Nanobody variants against a Corynebacterium YlxR family protein

An arginine stands beside an oppositely charged aspartate on a helix of the target, a YlxR family protein from Corynebacterium. Around them lie a second helix, a hydrophobic strand and acidic loops.

Target sequence: MTDRHKHTPLRTCIATRQLQPQHTLLRCVVEVAERDDGHDGQNTLLIVPDPKRRKPGRGAWIQPTLDAWEIAEKRRAFARALKVSASAADAKPVRDYIASQSNTEEPVE

Starting nanobody: QVQLQESGGGLVQPGSSLRLSCAASGFRFYAYNMHWVRQAPGKGPEWVSIIYGYLGDTNYATSVKGRFSISRDNPSKTLYLQMNSLRPEDSAVYYCARDTGGIEGGRYIRRFDYRGQGTQVTVSS

Predicted complex (target, then binder):
């Protein structure tokens, strides 16, 4: 019988570099970008959210805030944690997931 | 080069449904958040809905929530707006726009990139 109340796994947030309980962080993984304008199967890498923690591969963990995402982008922290080239990797999917969890909307221009 | 072309509008009675389409080309469609925005005569633009890129999360203006449904088909590079229970107040030219915004000061700033002529929806009895 597993005691689920006894232990909370800790992970380092790639933006703050602090250990936090795993459940307070968003797991992110690398996926190869699929179809585009007929080119596709191209070598573009996407850094995608894994909120259900079911995607295979190496994970990076980030506090699910836009501030943390912005820090991670500026410091190229996703690429470093996921061991991929920063110039090849696109973390906008993680940004969009985080944004979609808020109620902030912008006026139409 | 980036292209967006709206279609599917028409003249319908209140309570009817319409499905709008937006054909996209010239950019990596799946990587962009996409919006619908409408503009009625004599009024400013009114944001209608967003669909986020990779995961396909959606959100709606309060005035259309529960009646409209935004969707996308990434293989065909097409954005849709299913409009149900149409009202005279929904009459407008409908535009799709790609989101070219980003993060500024920890906030997501959306910027609408319009490329098409829009499609007219007219709801009248």
């Amino acid at each position: 019988m597993t005691d689920r109340h006894k232990h909370t796994p800790l992970r380092t947030c790639i933006a703050t570099r602090q250990l936090q309980p795993q459940h307070t962080l968003l797991r992110c993984v690398v996926e190869v970008a699929e179809r585009d304008d007929g080119h596709d199967g191209q070598n573009t890498l996407l850094i995608v959210p894994d909120p259900k923690r079911r995607k295979p591969g190496r994970g990076a963990w980030i506090q699910p805030t836009l501030d943390a995402w912005e820090i991670a982008e500026k410091r190229r922290a996703f690429a470093r944690a996921l061991k991929v080239s920063a110039s090849a990797a696109d973390a906008k999917p993680v940004r969009d997931y985080i944004a979609s969890q808020s109620n902030t909307e912008e006026p139409v221009e | 080069q980036v292209q967006l072309q709206e279609s599917g509008g028409g003249l319908v009675q209140p309570g009817s449904s319409l499905r709008l389409s937006c054909a996209a080309s010239g950019f990596r469609f799946y990587a962009y958040n996409m919006h619908w925005v409408r503009q009625a005569p004599g009024k400013g633009p009114e944001w209608v809905s967003i669909i986020y890129g990779y995961l396909g999360d959606t959100n709606y203006a309060t005035s259309v929530k529960g009646r409209f449904s935004i969707s996308r088909d990434n293989p065909s590079k097409t954005l849709y707006l299913q409009m149900n229970s149409l009202r005279p107040e929904d009459s407008a030219v409908y535009y799709c726009a790609r989101d070219t915004g980003g993060i500024e000061g920890g906030r997501y700033i959306r910027r609408f990139d319009y490329r098409g002529q829009g499609t007219q929806v007219t709801v009248s009895s």

Every structure here is computed, and every statement about binding is inferred from those structures, with nothing measured. Numbering is sequential along each chain and follows no antibody scheme. Edits are always to the binder, and each design is built on and compared with the best design so far.

1. Tyr52 in CDR2 rests against target Asp96, Ala99 and Ser100, and Arg110 in CDR3 against target Glu106. Does editing Tyr52 to Ala and Arg110 to Phe favour or disfavour binding? Prediction: It favours binding, and both edits carry forward. Neither new residue holds a steady contact, but the pose shifts and binder Thr100 gains a backbone hydrogen bond to target Arg95. Other contacts are lost, so the gain has no clear explanation, and neither edit can be credited alone.

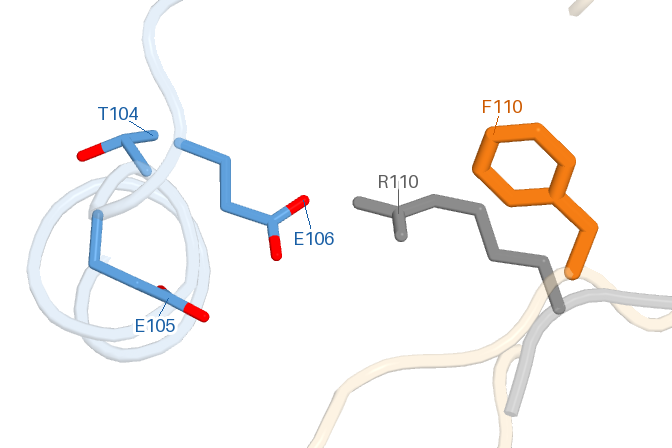
Arg110 to Phe near target Thr104, Glu105 and Glu106, with the old side chain gray, the new one orange and target residues blue. These views use one predicted model apiece and draw its polar contacts as dashes; the description keeps to bonds found in a majority of the models.

2. Gly101 in CDR3 only grazes target Arg95. Is Gly101 to Asp affinity-enhancing, affinity-reducing or affinity-neutral? Prediction: Strongly affinity-reducing, so the edit is dropped. No reliable pose emerges. Although aspartate could pair with the arginine, there may be too little room for a side chain, and nearby target Asp96 may repel it.

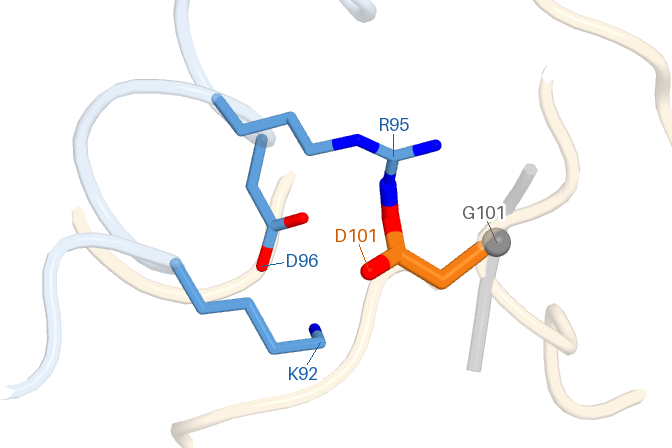
Gly101 to Asp beside target Lys92, Arg95 and Asp96.

3. Ala31 in CDR1 brushes target Asp90 and Lys92, while Phe112 in CDR3 has no lasting contact. With Ala31 to Tyr and Phe112 to Ile, is binding stronger or weaker? Prediction: Stronger, and both edits are kept. Tyr31 lies against target Leu46, Asp90, Lys92 and Pro93, with a hydrogen bond to Asp90 and a backbone hydrogen bond to Lys92. Binder Ile112 finds no steady partner. A ring with a polar tip plausibly suits this mixed patch, though the two edits are not tested separately.

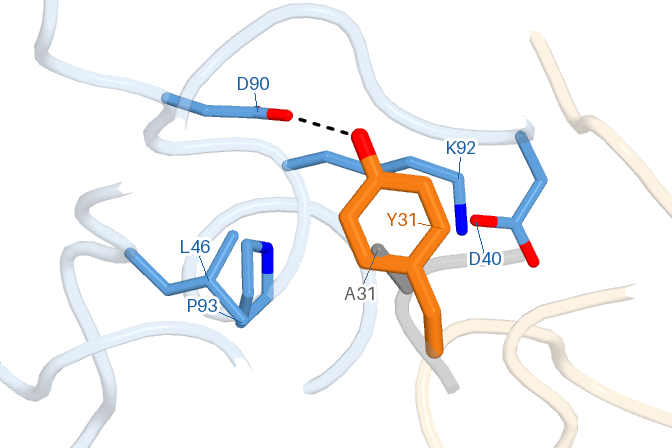
Ala31 to Tyr among target Leu46, Asp90, Lys92 and Pro93.

4. Arg28 in CDR1 hydrogen-bonds to the backbone of target Glu34 and makes a backbone hydrogen bond to target Asp40. Would Arg28 to His be worth keeping? Prediction: No, binding declines. His28 merely skims target Arg35 and Asp37, and binder Tyr30 loses its bond to target Glu34. Shorter and mostly neutral, histidine probably holds this acidic loop less well.

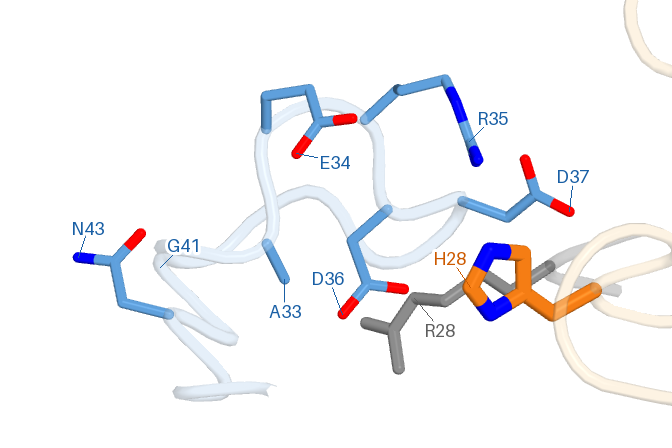
Arg28 to His near target Glu34, Arg35, Asp36 and Asp37.

5. Tyr54 in CDR2 covers target Val48, Pro49 and Pro93, and Thr100 in CDR3 has a backbone hydrogen bond to target Arg95. What verdict describes the binding consequence of Tyr54 to Met with Thr100 to Gln? Prediction: None. Met54 still meets target Val48 and Pro93, and binder Gln100 retains the backbone bond, so the substitutes appear to do similar work. Neither is carried forward.

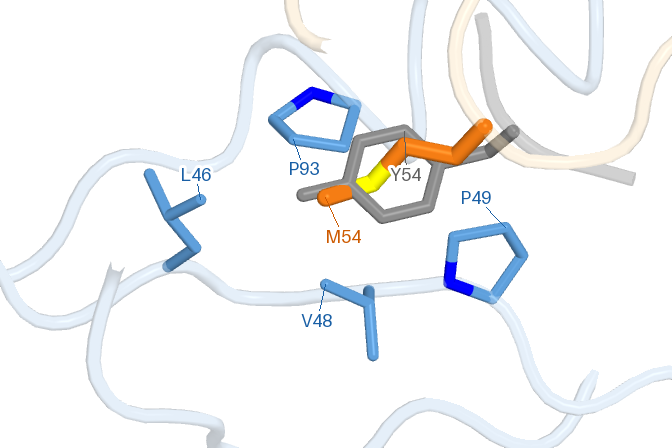
Tyr54 to Met beside target Leu46, Val48, Pro49 and Pro93.

6. Binder Arg28 bonds to target Glu34 and Asp40, while Asp57 in CDR2 hydrogen-bonds to target Ser100 and Gln101. Do Arg28 to Asn and Asp57 to Leu favour or disfavour binding? Prediction: Together they disfavour it and are dropped. Asn28 scarcely reaches target Glu34, and Leu57 leans on target Tyr97, Ser100 and Gln101 without hydrogen bonds. The loss of polar bonds at either position could be responsible.

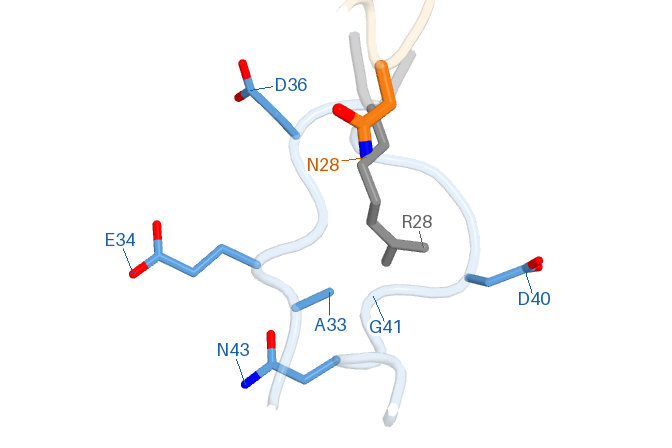
Arg28 to Asn near target Glu34, Asp36 and Asp40.

7. Tyr30 in CDR1 contacts target Glu34 and Leu46 and hydrogen-bonds to the Glu34 backbone; binder Gly101 grazes target Arg95. How do Tyr30 to Arg and Gly101 to Tyr rate for affinity: enhancing, reducing or neutral? Prediction: Strongly reducing, and neither is kept. Arg30 hardly meets target Glu34, while Tyr101 presses on target Leu66 and Arg95. The pose shifts and binder Asp57 loses its hydrogen bonds. Bulk at 101 may displace the binder, though losing the ring at 30 may also matter.

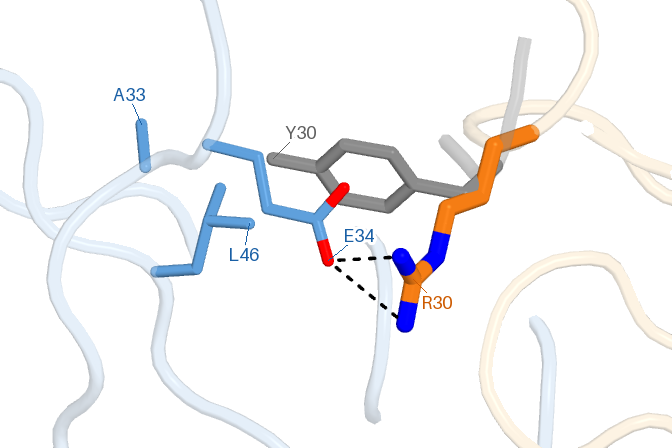
Tyr30 to Arg beside target Ala33, Glu34 and Leu46.

8. Binder Tyr31 sits against target Leu46, Asp90, Lys92 and Pro93, and binder Gly101 lightly touches target Arg95. Is binding stronger or weaker with Tyr31 to Asp and Gly101 to Gln? Prediction: Far weaker, so both are dropped. The model settles on no dependable pose. Possible causes are trading a ring for an acid near target Asp90 and adding a side chain at binder position 101.

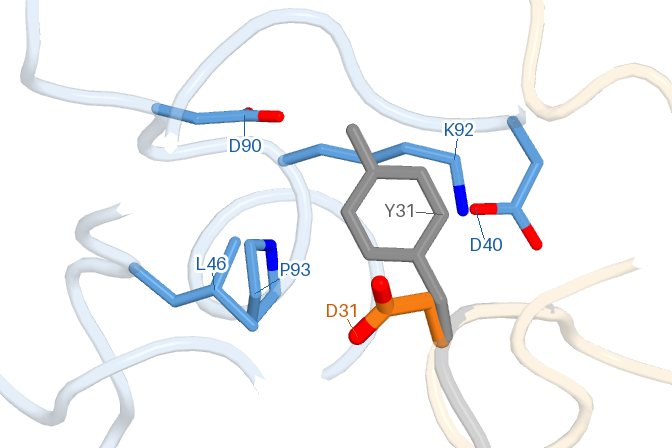
Tyr31 to Asp, laid onto the earlier design's pose, with target Leu46, Asp90, Lys92 and Pro93.

9. Binder Ala52 only just reaches target Ser100. Would Ala52 to Tyr, a return to the starting residue, be worth keeping? Prediction: Yes, binding improves, and the edit carries forward. The ring again spans target Asp96, Ala99 and Ser100, probably covering helix surface that alanine leaves open. This suggests that design 1 gained in spite of its alanine.

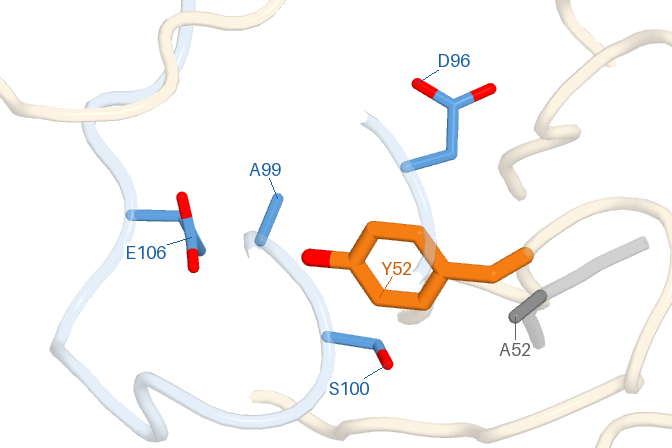
Ala52 to Tyr beside target Asp96, Ala99 and Ser100.

10. Binder Tyr31 contacts target Leu46, Asp90 and Lys92, and Asn33 in CDR1 hydrogen-bonds to target Asp96. What follows for binding from Tyr31 to Asn with Asn33 to Asp? Prediction: Decline, and a large one, so both are dropped. Asn31 only brushes target Lys92. In a shifted pose, Asp33 forms salt bridges with target Lys92 and Arg95 but sits close to the like charge of Asp96. That repulsion and the missing ring probably outweigh the new pairings.

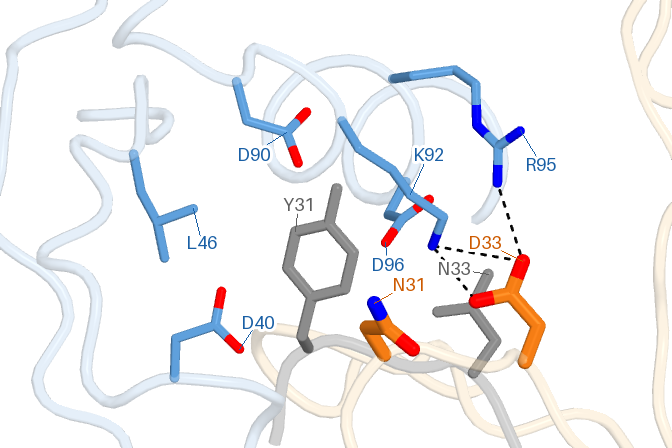
Tyr31 to Asn and Asn33 to Asp near target Asp90, Lys92, Arg95 and Asp96.

11. Binder Phe110 now rests on target Glu106, while binder Ile112 has no steady partner. Do Phe110 to His and Ile112 to Tyr favour or disfavour binding? Prediction: They do neither, and are not adopted. His110 skims target Thr104, and Tyr112 makes no lasting contact. Backbone bonds to target Arg95 are lost while packing appears elsewhere, changes that may offset each other.

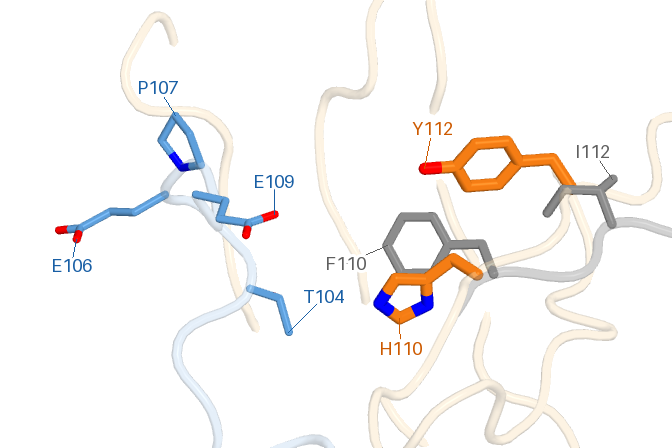
Phe110 to His and Ile112 to Tyr near target Thr104, Glu106, Pro107 and Glu109.

12. Binder Arg28 now only brushes the acidic loop around target Asp36, while binder Tyr54 hydrogen-bonds to target Glu31 and touches Val48 and Pro49. Is Arg28 to Leu with Tyr54 to Phe affinity-enhancing, affinity-reducing or affinity-neutral? Prediction: Affinity-neutral, so the best design so far stands. Leu28 lies on target Asp36, and Phe54 on target Leu46, Val48 and Pro93. With its earlier bonds already absent, the arginine probably has little to lose, and hydrophobic contact may make up for the missing hydroxyl.

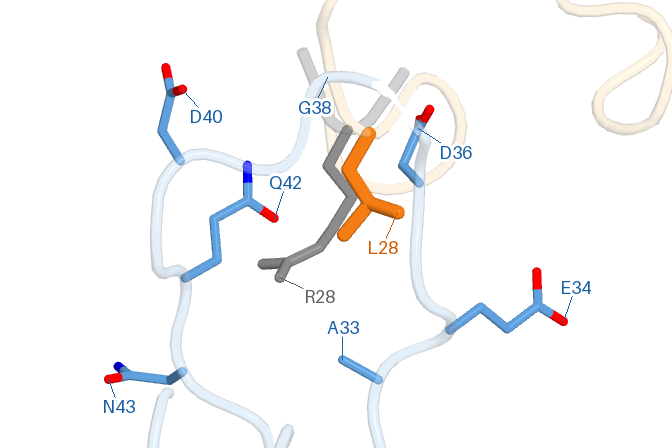
Arg28 to Leu near target Glu34, Asp36 and Asp40.

13. Binder Tyr30 contacts target Glu34 and Leu46, and binder Tyr52 covers target Asp96, Ala99 and Ser100. With Tyr30 to Ser and Tyr52 to Gln, is binding stronger or weaker? Prediction: Much weaker, and neither edit stays. Ser30 scarcely reaches target Asp36, while Gln52 keeps target Asp96 and Ser100 but misses Ala99. Lost aromatic surface at either position could account for the drop.

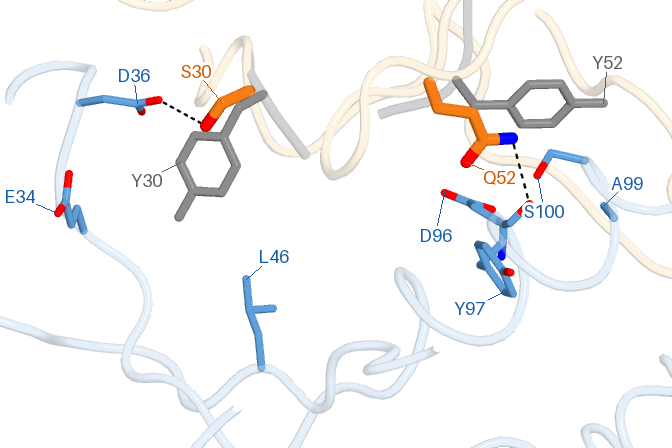
Tyr52 to Gln and Tyr30 to Ser with target Glu34, Leu46, Asp96, Ala99 and Ser100.

14. Binder Tyr30 again starts against target Glu34 and Leu46, and Tyr52 against target Asp96, Ala99 and Ser100. Would Tyr30 to Ser with Tyr52 to Trp be worth keeping? Prediction: Not especially; binding barely changes, and the pair is left out. Ser30 hydrogen-bonds to target Asp36, and Trp52 holds the tyrosine's contacts while reaching target Thr104. Only position 52 differs from design 13, which points to glutamine as the problem there, probably for lack of a ring.

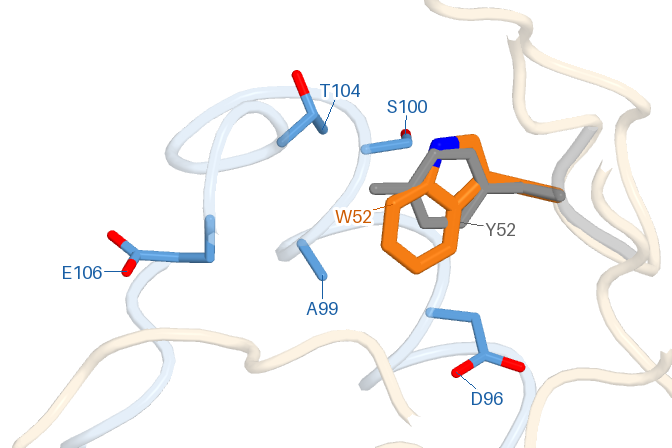
Tyr52 to Trp beside target Asp96, Ala99, Ser100 and Thr104.

15. Binder Tyr54 bonds to target Glu31 and lies on target Val48 and Pro49. What verdict gives the binding consequence of Tyr54 to Asn? Prediction: None. Asn54 exchanges those contacts for one with target Tyr97. The position seems tolerant even of a small polar residue, and the tyrosine stays.

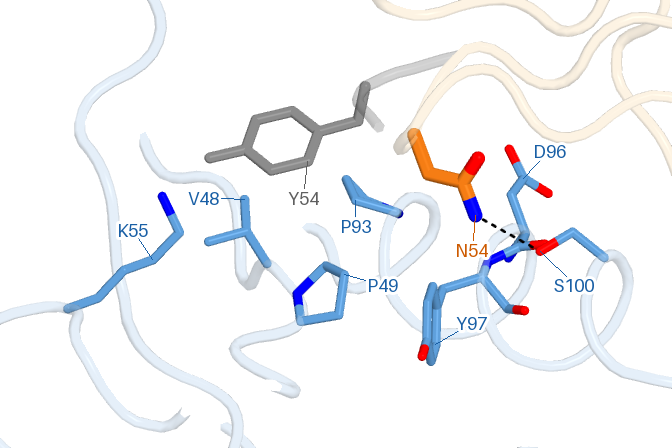
Tyr54 to Asn near target Val48, Pro49 and Tyr97.

16. Ile103 in CDR3 nestles among target Leu66, Trp69, Glu70 and Arg95, and binder Phe110 rests on target Glu106. Do Ile103 to Trp and Phe110 to Arg favour or disfavour binding? Prediction: They strongly disfavour it and are dropped. No convincing pose forms. Tryptophan may be too large for the space between the target's helices, but its effect cannot be separated from the arginine's.

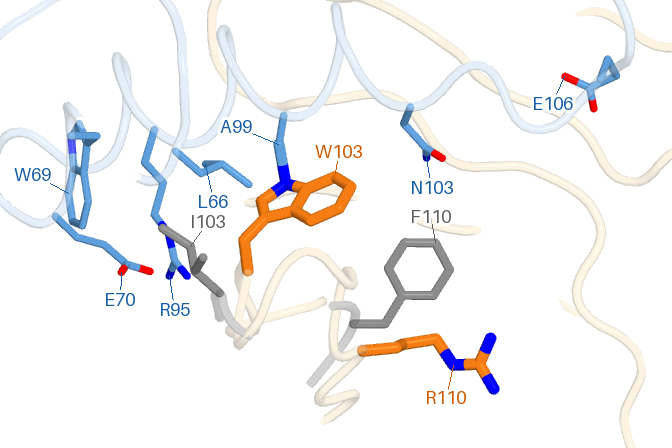
Ile103 to Trp and Phe110 to Arg with target Leu66, Trp69, Glu70, Arg95 and Glu106.

17. In CDR3, Gly101 now makes a backbone hydrogen bond to target Arg95, and Gly106 skims target Leu66 and Asp67. Which category fits Gly101 to Glu with Gly106 to Tyr: affinity-enhancing, affinity-reducing or affinity-neutral? Prediction: Affinity-reducing by a wide margin, so both glycines stay. Glu101 forms a salt bridge with target Arg95 but lies near negative Asp96, and Tyr106 meets target Glu70. Binder Thr100 loses its backbone bond, and Ile103 its contact with target Leu66. Repulsion and crowding of the loop are plausible causes.

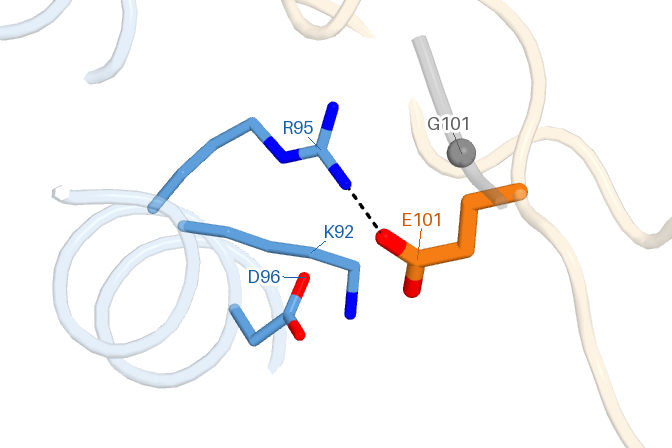
Gly101 to Glu beside target Lys92, Arg95 and Asp96.

18. Binder Tyr52 spans target Asp96, Ala99 and Ser100, and Gly102 in CDR3 grazes target Arg95. Do Tyr52 to Arg and Gly102 to Tyr make binding stronger or weaker? Prediction: Far weaker, and both are dropped. The binder cannot be placed with confidence, so no contacts explain the result. Removing the ring at 52 or restricting the glycine-rich loop could each contribute.

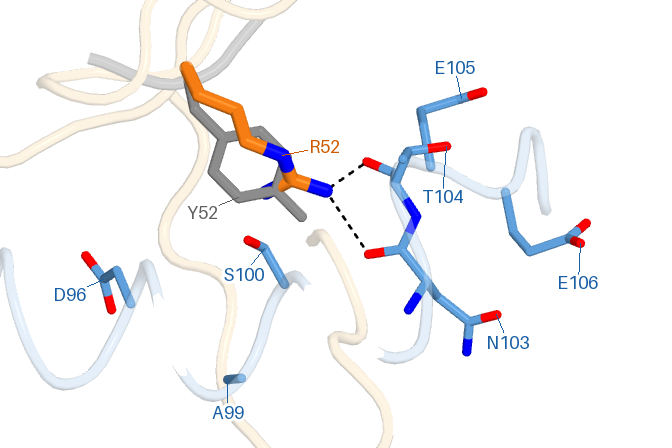
Tyr52 to Arg near target Asp96, Ala99, Ser100 and Glu106.

19. Binder Tyr52 lies along target Asp96, Ala99 and Ser100. Would Tyr52 to Trp alone be worth keeping? Prediction: Not especially; binding is about equal, so tyrosine remains. Trp52 covers the same residues, suggesting that either ring suffices. Read alongside design 14, this also implies that Tyr30 to Ser costs little when tryptophan is present.

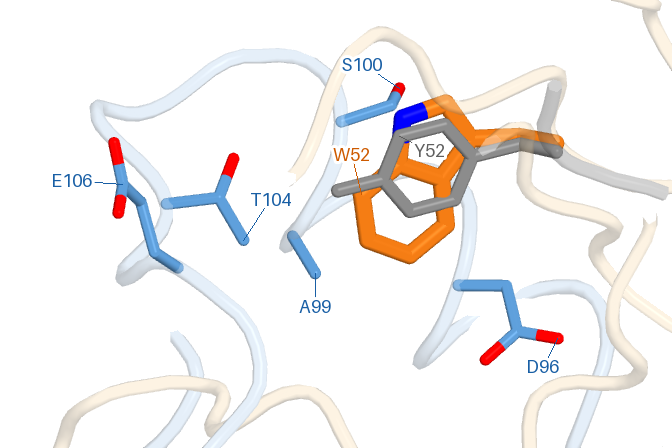
Tyr52 to Trp with target Asp96, Ala99, Ser100 and Thr104.

Design 9 is the best overall. It differs from the start by Ala31 to Tyr, Arg110 to Phe and Phe112 to Ile, and it is predicted to bind far better, with moderate confidence in the modelled interface.

Final sequence: QVQLQESGGGLVQPGSSLRLSCAASGFRFYYYNMHWVRQAPGKGPEWVSIIYGYLGDTNYATSVKGRFSISRDNPSKTLYLQMNSLRPEDSAVYYCARDTGGIEGGRYIFRIDYRGQGTQVTVSS

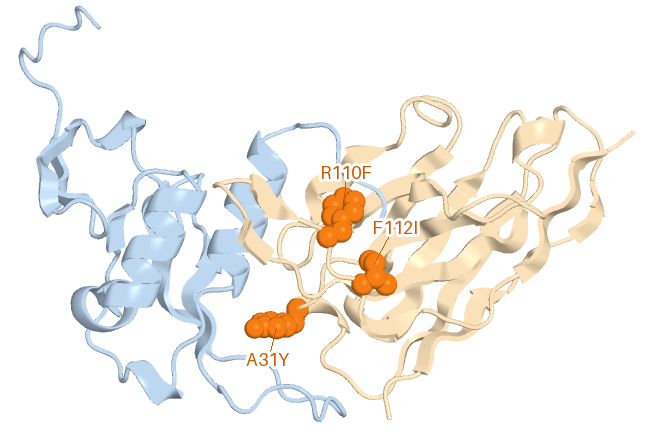
The whole final complex, with the target pale blue, the binder pale orange and the side chains that differ from the start as orange spheres.

The predictions favour a binder that fits closely along the target helix bearing Lys92, Arg95 and Asp96. The clearest preferences are for an aromatic ring, tyrosine or tryptophan, at binder position 52 and for glycine at 101, where the backbone approaches target Arg95. Paired edits also support binder Tyr31 against target Leu46, Asp90 and Lys92, neutral Asn33 facing target Asp96, a hydrogen-bonding residue such as Asp57 near target Ser100, and compact, hydrophobic Ile103 between the helices. Phenylalanine appears preferable to arginine at binder position 110, though it is never edited alone.

Binder positions 54 and 112 accept varied side chains, position 30 can accept serine, and Arg28 seems to matter when it bonds to the acidic loop. The predictions go against designs that add bulk to the CDR3 glycines or Ile103, remove the rings at 31 or 52, or place an acid by target Arg95, where a salt bridge comes with the like charge of Asp96 next door.